Student: The binder covers a short helix, an exposed strand and nearby loops on a DUF6916 domain-containing protein from Nitrospirillum amazonense.

The target sequence is MLGELKAEHFLPLIDQDFTVTYPDYQETLKLYEIEHGKKSVAPGRFRDPFSLFFNGSDPERVLNQQIHPVTHPTLGTLEIFLVPLGRNENGTFYYQAVFS

The starting minibinder, 93 residues long, is MTIDELIDLLDAFFGLSDEIKEYIRKALEKKENRESLGFDIDDLDEDDVFYISIKGDNEKGTYTFTFFFINFGFIITITVTKDGDVTITRTNI

Predicted complex (target, then binder):
Amino acid sequence: MLGELKAEHFLPLIDQDFTVTYPDYQETLKLYEIEHGKKSVAPGRFRDPFSLFFNGSDPERVLNQQIHPVTHPTLGTLEIFLVPLGRNENGTFYYQAVFS
Amino acid sequence: MTIDELIDLLDAFFGLSDEIKEYIRKALEKKENRESLGFDIDDLDEDDVFYISIKGDNEKGTYTFTFFFINFGFIITITVTKDGDVTITRTNI
Repeated sequence: MLGELKAEHFLPLIDQDFTVTYPDYQETLKLYEIEHGKKSVAPGRFRDPFSLFFNGSDPERVLNQQIHPVTHPTLGTLEIFLVPLGRNENGTFYYQAVFS
Repeated sequence: MTIDELIDLLDAFFGLSDEIKEYIRKALEKKENRESLGFDIDDLDEDDVFYISIKGDNEKGTYTFTFFFINFGFIITITVTKDGDVTITRTNI
């Protein structure tokens, strides 16, 4: 179901692997942090803003800042806009996905 | 901020299980743990929280909640294990 995703849908998935798959390339993203802004109380809002943070596994290739098909067995394939933020100490990249 | 208010805030943001909420509640009700945060949590207001993050570590079996009080220059960290152990710290930033 592609209804409104909330931070709570991702809480049980922390430290689990998500996959970005293209015909000739695959990257594994591990969800390591969920960040939530203060909950909005405004009527008519559909979703409070939150961010997911992922560690990639490939130190040689960064995922571009764009929408990617990100798959998890529980959620299926989601179209997620990923922003590369930098490199980890081990050379892999880490990413933010903002849901607003 | 009361214990119930803190737990309600975490639940509203992240959808905590009843089990995790009970672990946090039991830990914060212990006098030793309240004295570690003690008057700091009572002196803080829910409106002072700028945002909250949560990290998980399946190898250690822990969840770590971080409350950011950016205007006050510190964070409060609550770490909960699957066995119900809770550690609470305050760090200046």

How do they meet?

Tutor: The binder's first strand pairs with the target's backbone at Ile34 and His36, alongside the acidic Glu33 and Glu35. The target also offers a hydrophobic patch of Leu11, Ile14 and Ile34, and the binder's first helix leans against it near Ile34 and His36. Every structure and binding outcome we discuss comes from computation, not experiment.

Student: What does the first step, Ile54→Val/Tyr63→Arg, do for the binder?

Tutor: It is predicted to bind much more tightly and becomes the incumbent, the design that further edits build on. Val54, in the first strand, keeps isoleucine's contacts with the hydrophobic patch. In the second strand, Tyr63 only grazes target Leu11, whereas Arg63 rests against target Ile14. The patch may be better covered, though neither edit can be credited alone.

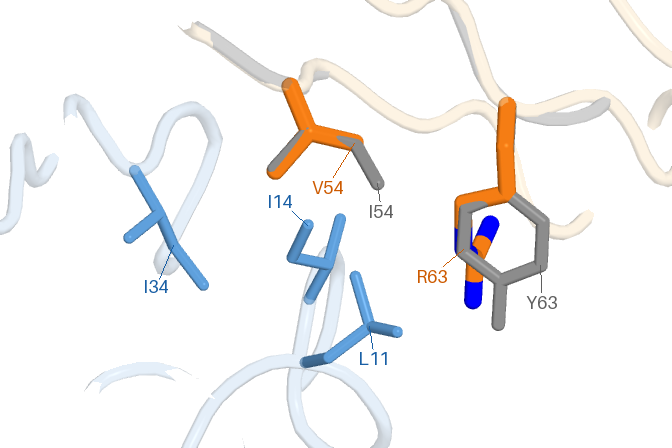
Ile54→Val/Tyr63→Arg, with old side chains gray, new ones orange, and target Leu11, Ile14 and Ile34 blue. Throughout, dashed lines are the polar contacts of just the one model drawn; a bond that most other predictions lack is treated as absent in the text.

Student: What about Phe13→Glu/Ile52→Leu?

Tutor: The modelled interaction gets far weaker, so the incumbent stays. Leu52 preserves the strand's backbone bond to target His36. Glu13, in the first helix, hydrogen-bonds to that histidine but loses phenylalanine's contact with target Lys39 and sits near target Asp48, where repulsion may cost it.

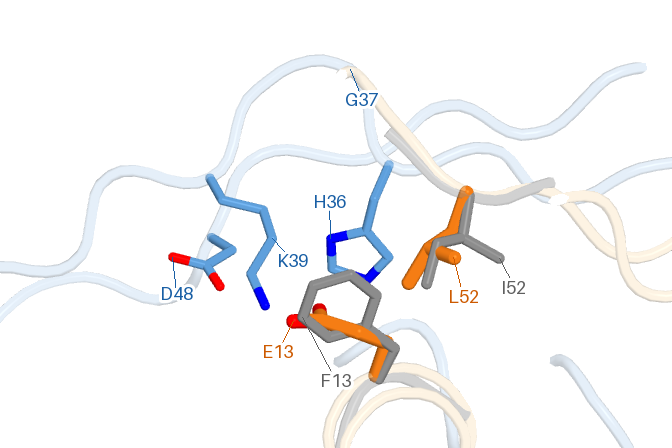
Phe13→Glu/Ile52→Leu beside target His36, Gly37, Lys39 and Asp48.

Student: And Tyr51→His/Val54→Ala, both in the first strand?

Tutor: That pair is predicted to be neutral and is not kept. His51 adds a hydrogen bond to target Glu35, while the small Ala54 keeps its backbone pairing but no longer reaches the hydrophobic patch. Gain and loss may cancel.

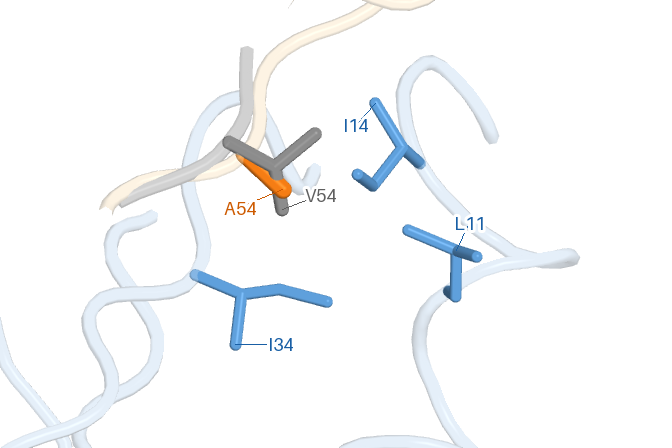
Val54→Ala with target Leu11, Ile14 and Ile34.

Student: How does Phe13→Val/Val54→Met fare?

Tutor: It is predicted to destabilize the complex greatly. Val13 loses the contact with target Lys39, and Met54, despite its length, loses valine's packing on the patch. New contacts with target Lys38 do not compensate. Alanine gives up the same packing in a neutral step, so that loss alone is an incomplete explanation.

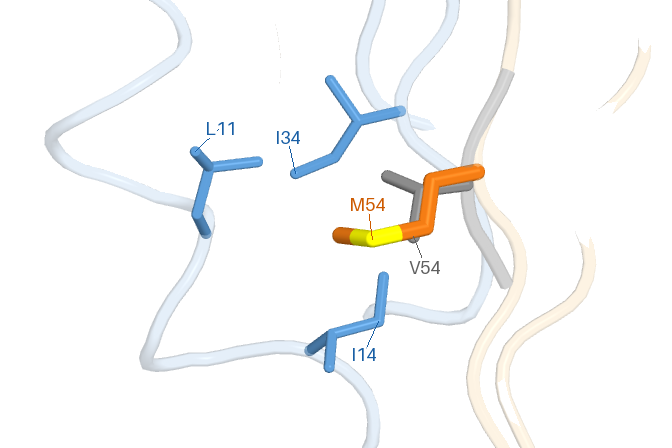
Val54→Met with target Leu11, Ile14 and Ile34.

Student: What happens with Phe50→Glu/Lys55→Arg?

Tutor: This step is predicted to be beneficial, and both first-strand edits carry forward. Position 50 only skims target Gly37 and Lys38 either way. Lys55 merely lies against target Glu33, but Arg55 forms a salt bridge with it and also reaches target Tyr32. Arginine's longer reach and broad charged tip are the likelier source of the gain.

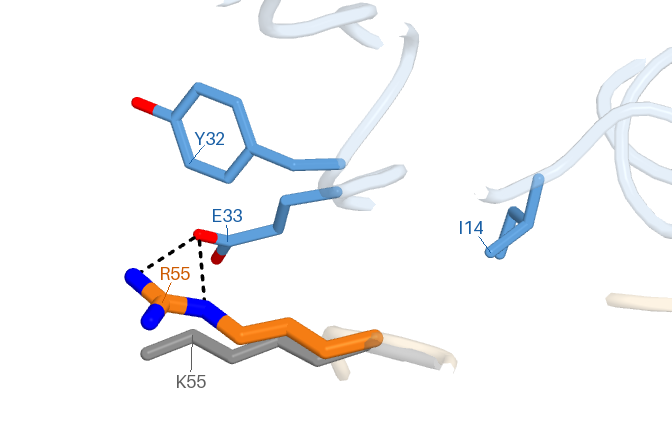
Lys55→Arg near target Ile14, Tyr32 and Glu33.

Student: And Phe14→Gln/Glu50→Asp/Ser53→Lys/Glu59→Arg?

Tutor: It is predicted to be strongly deleterious, with no reliable bound arrangement to inspect. In the incumbent, Phe14 of the first helix nestles against target Ala7, Ile34 and His36, and Ser53 hydrogen-bonds to target Glu33. Losing those plausibly matters more than changing positions 50 and 59, which hardly reach the target.

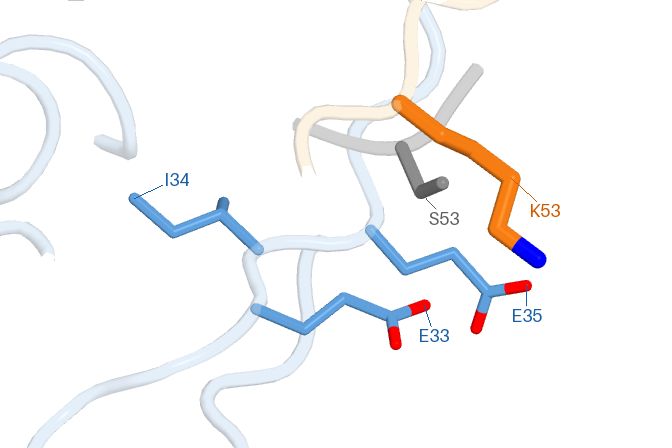
Ser53→Lys with target Glu33, Ile34 and Glu35.

Student: What comes of Phe13→Tyr/Arg55→Glu/Asp57→Asn/Asn58→Ser?

Tutor: The variant is predicted to bind more weakly. Tyr13 gains a hydrogen bond to the backbone of target Lys39, Asn57 removes a like charge near target Asp15, and Ser58 hydrogen-bonds to that aspartate. However, Glu55 replaces the salt bridge to target Glu33 with two neighbouring acids, which may outweigh those gains.

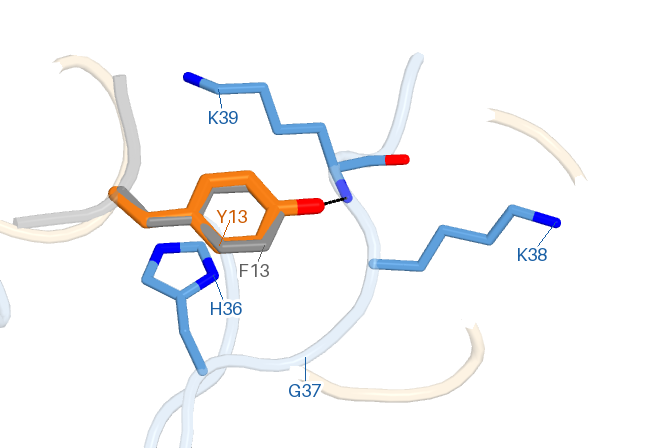
Phe13→Tyr beside target His36, Gly37, Lys38 and Lys39.

Student: How about Phe13→Met/Asn58→His?

Tutor: The modelled interaction gets weaker. Met13 still touches target His36, but His58, in the loop after the first strand, lacks asparagine's hydrogen bond to the backbone of target Ile14. Binder Arg63 also shifts from target Ile14 to Leu11, and binder Phe14 leaves target Ala7. These small losses may add up.

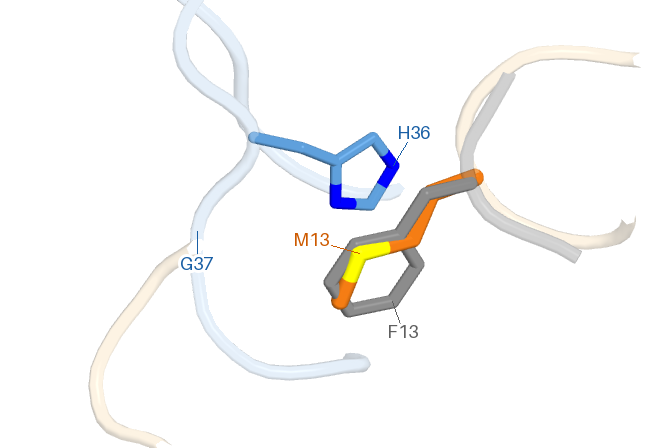
Phe13→Met with target His36 and Gly37.

Student: And Phe13→Ile/Asn58→Pro?

Tutor: The prediction is neutral, so the incumbent stands. Ile13 gains a backbone hydrogen bond with target Glu8, binder Gly56 pairs with target Tyr32, and binder Arg63 forms a salt bridge with target Asp15. Perhaps offsetting that, Pro58 gives up asparagine's hydrogen bonds, and binder Ser53 loses its bond to target Glu33.

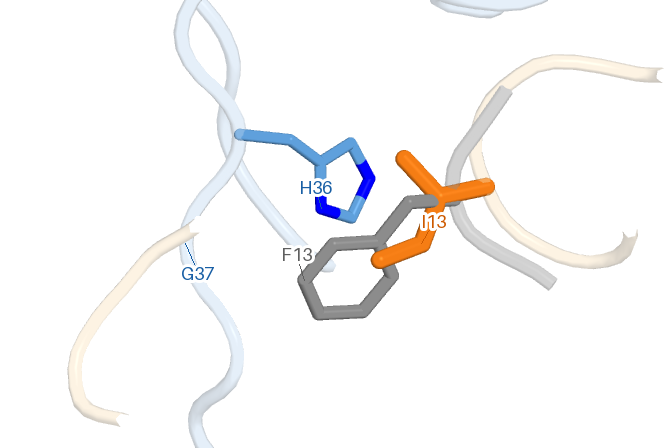
Phe13→Ile with target His36 and Gly37.

Student: What does Phe14→Arg/Glu50→Gln/Arg55→Lys/Asp57→Leu do?

Tutor: It is predicted to destabilize the complex severely, and the binder cannot be placed with confidence. It puts a charge where Phe14 meets a largely nonpolar surface and removes the arginine that bridges to target Glu33. Either could hurt, but the edits cannot be separated.

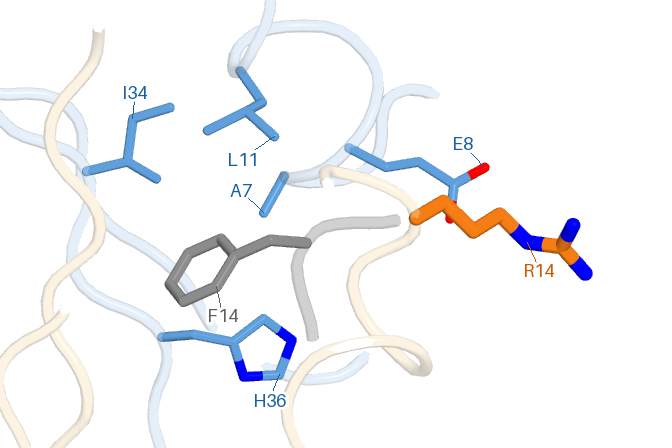
Phe14→Arg overlaid on the incumbent's pose, with target Ala7, Glu8, Leu11, Ile34 and His36.

Student: And Phe13→Val/Glu19→Thr/Arg55→Glu/Asn58→Pro?

Tutor: Much weaker binding is predicted, again without a trustworthy arrangement. Glu19, in the second helix, has no lasting target contact to lose, and Pro58 appears in a neutral step. Suspicion falls on Val13 and on Glu55, which would face target Glu33.

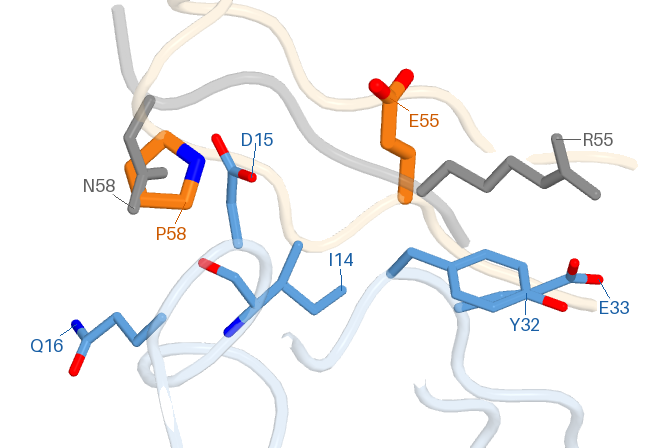
Arg55→Glu/Asn58→Pro overlaid on the incumbent's pose, with target Ile14, Asp15, Gln16, Tyr32 and Glu33.

Student: What about Phe13→Ile/Arg34→Gln?

Tutor: The modelled interaction is essentially unchanged, and neither edit is kept. Binder position 34, in the third helix, stays off the interface. Ile13 retains contact with target His36 and again makes the backbone bond to target Glu8, so isoleucine seems an even trade for phenylalanine.

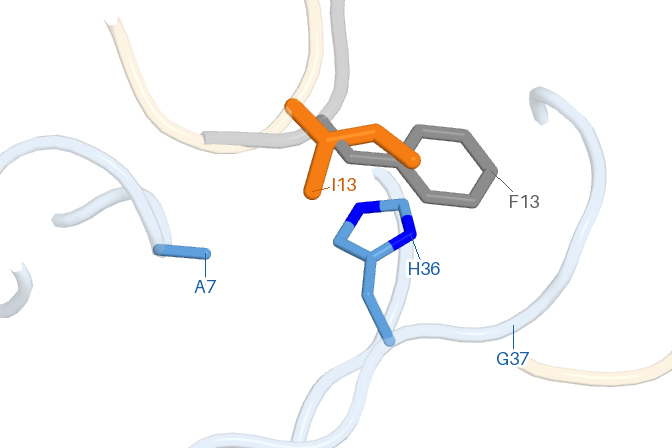
Phe13→Ile near target Ala7, His36 and Gly37.

Student: How does Phe14→Ile/Arg63→Leu turn out?

Tutor: It is predicted to be highly deleterious. The binder's new isoleucine touches target Leu11 and His36 but misses Ala7 and Ile34, which the aromatic ring reaches. Leu63 still rests on target Ile14, though without a positive charge, and binder Ser53 and Arg55 each lose a contact with target Glu33. Both edits may contribute.

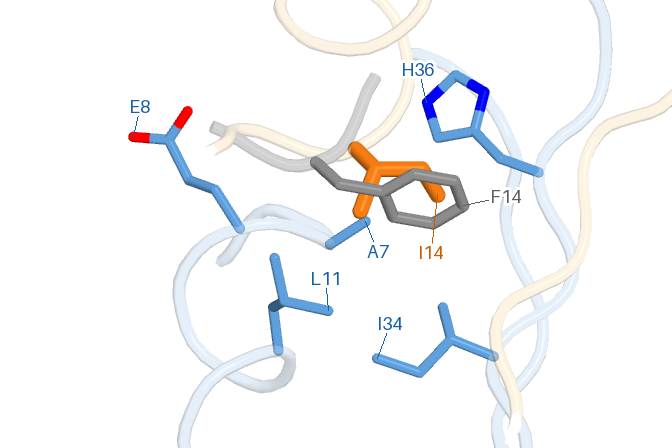
Phe14→Ile among target Ala7, Glu8, Leu11, Ile34 and His36.

Student: And Phe14→Ile/Ile52→Val/Val54→Ser/Arg55→His?

Tutor: This variant is predicted to bind far more weakly, and its placement is too uncertain to give contacts. Replacing Phe14 and Val54 probably strips much of the cover from the hydrophobic patch, while histidine is unlikely to sustain arginine's salt bridge.

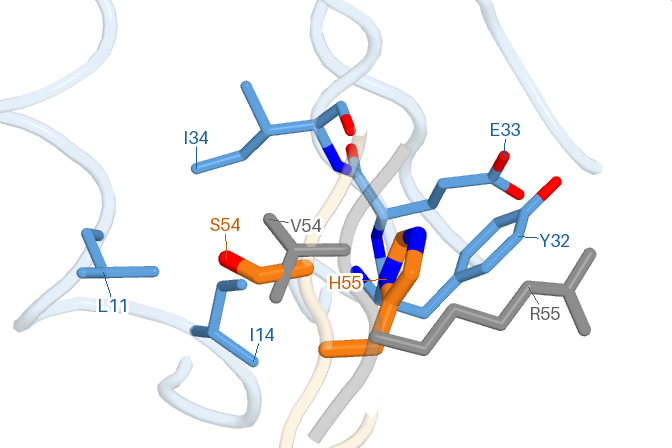
Val54→Ser/Arg55→His overlaid on the incumbent's pose, with target Leu11, Ile14, Tyr32, Glu33 and Ile34.

Student: What follows from Gly15→Ser/Leu37→Ile/Tyr51→Met/Phe68→Leu?

Tutor: The modelled interaction gets much weaker, and the contacts do not really explain why. Ser15 grazes the target as glycine does, Met51 keeps tyrosine's contact with target Glu35, and positions 37 and 68 lie off the interface. Binder Arg63 does leave target Ile14. A disturbance within the binder's own fold is possible.

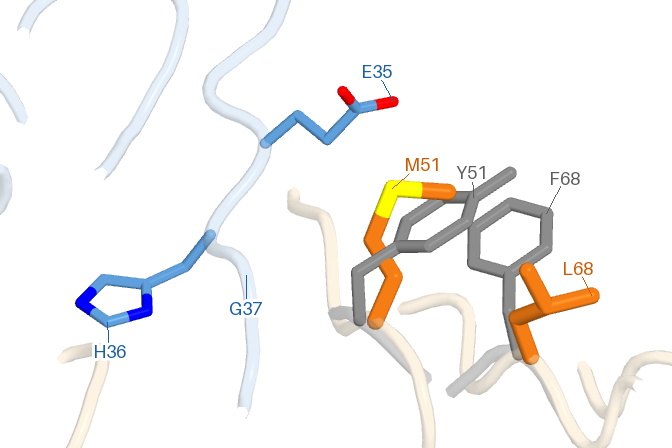
Tyr51→Met/Phe68→Leu with target Glu35, His36 and Gly37.

Student: And Phe13→Ile/Phe39→Val/Tyr51→Arg/Asn58→Pro?

Tutor: These edits are predicted to stabilize the complex, and all enter the incumbent. Arg51 forms a salt bridge with target Glu35, which tyrosine only touches. The contacts seen with Phe13→Ile/Asn58→Pro return, including backbone bonds to target Glu8 and Tyr32 and the bridge from binder Arg63 to target Asp15. Since that pair alone is neutral, Arg51 is the likely source of the gain, although Val39, in a loop off the interface, cannot be excluded.

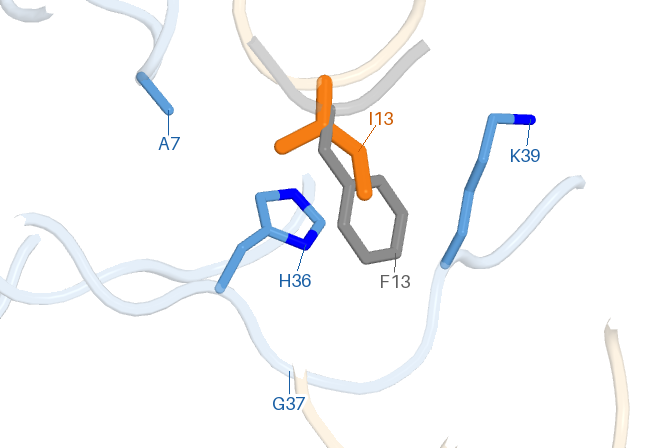
Phe13→Ile with target Ala7, His36, Gly37 and Lys39.

Student: What does Leu9→Phe/Glu50→Val change?

Tutor: It is predicted to be neutral and is set aside. Either side chain at position 9, in the first helix, lies against target Lys39. Position 50 now bonds to target Lys38 through the backbone, which valine does just as glutamate does.

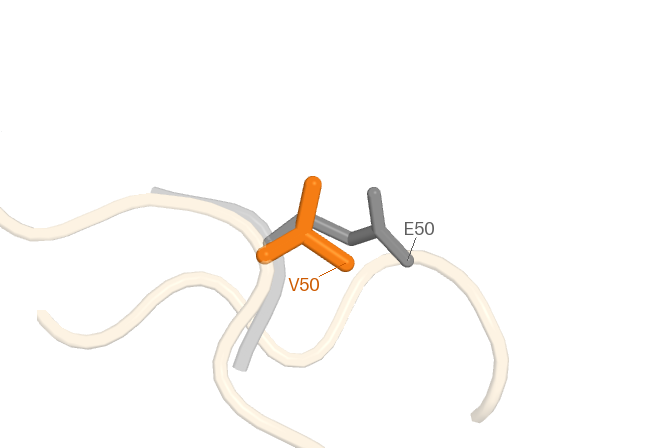
Glu50→Val, with no target residue near enough to be drawn.

Student: How about Phe14→Glu/Ile52→Asp/Gly56→Met/Arg63→Val?

Tutor: The complex is predicted to be greatly destabilized. Asp52 gains a hydrogen bond to target His36 and a salt bridge to target Lys38, and Met56 reaches target Ile14 and Asp15. Yet Glu14 abandons the ring's packing on target Ala7, Leu11 and Ile34, and Val63 loses all of arginine's contacts. The additions apparently cannot replace those anchors.

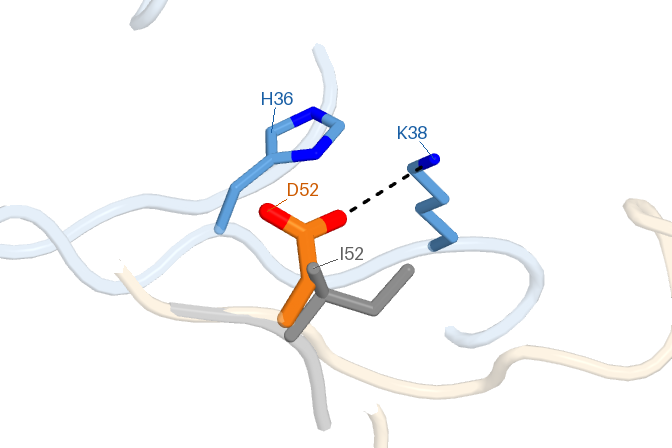
Ile52→Asp beside target His36 and Lys38.

Student: And Ile13→Thr/Asp47→Trp/Ser53→Leu/Arg63→Trp?

Tutor: It is predicted to bind more weakly. Trp47, in a loop, adds packing on target Lys38 and Val41, and Leu53 keeps serine's neighbours. But Thr13 loses the backbone bond to target Glu8, Trp63 loses arginine's hold on target Ile14 and Asp15, and the contacts with target Tyr32 disappear. Extra bulk seems a poor exchange for those bonds.

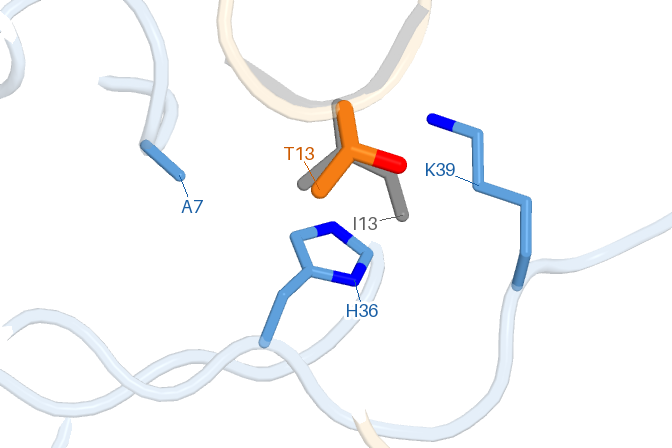
Ile13→Thr near target Ala7, His36 and Lys39.

Student: Which design comes out best overall?

Tutor: The incumbent carrying Phe13→Ile/Phe39→Val/Phe50→Glu/Tyr51→Arg/Ile54→Val/Lys55→Arg/Asn58→Pro/Tyr63→Arg. It is predicted to bind much more tightly than the start, with a confidently modelled interface.

Its sequence is MTIDELIDLLDAIFGLSDEIKEYIRKALEKKENRESLGVDIDDLDEDDVERISVRGDPEKGTRTFTFFFINFGFIITITVTKDGDVTITRTNI

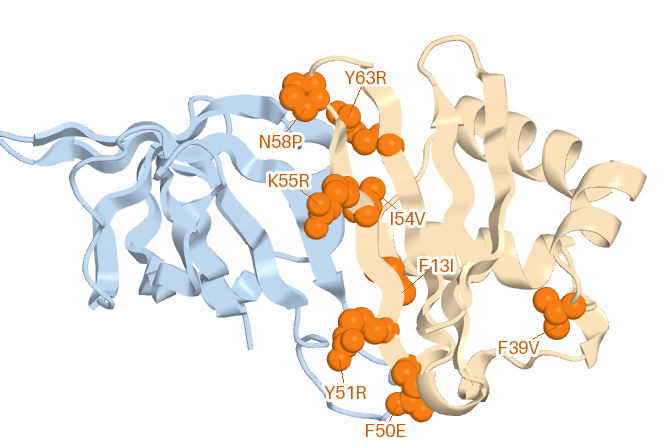
The whole final complex, with the target pale blue, the binder pale orange, and side chains that differ from the start as orange spheres.

Student: So what does this target want from a binder?

Tutor: The predictions favor a strand whose backbone, at binder positions 50, 52, 54 and 56, pairs with target Lys38, His36, Ile34 and Tyr32. They favor nonpolar cover beside it: an aromatic Phe14 and a compact Val54 on the hydrophobic patch, with isoleucine or phenylalanine at 13 against target His36. They also favor arginines at 51, 55 and 63, meeting target Glu35, Glu33 and Asp15 respectively. Binder positions 9 and 50 look tolerant.

The predictions argue against acids at binder positions 13 and 55, which sit near target acids, and against trading Arg63 for a hydrophobic residue. Every step that replaces Phe14 is predicted to be strongly deleterious. Because the edits always come in groups, these preferences remain inferences from recurring patterns.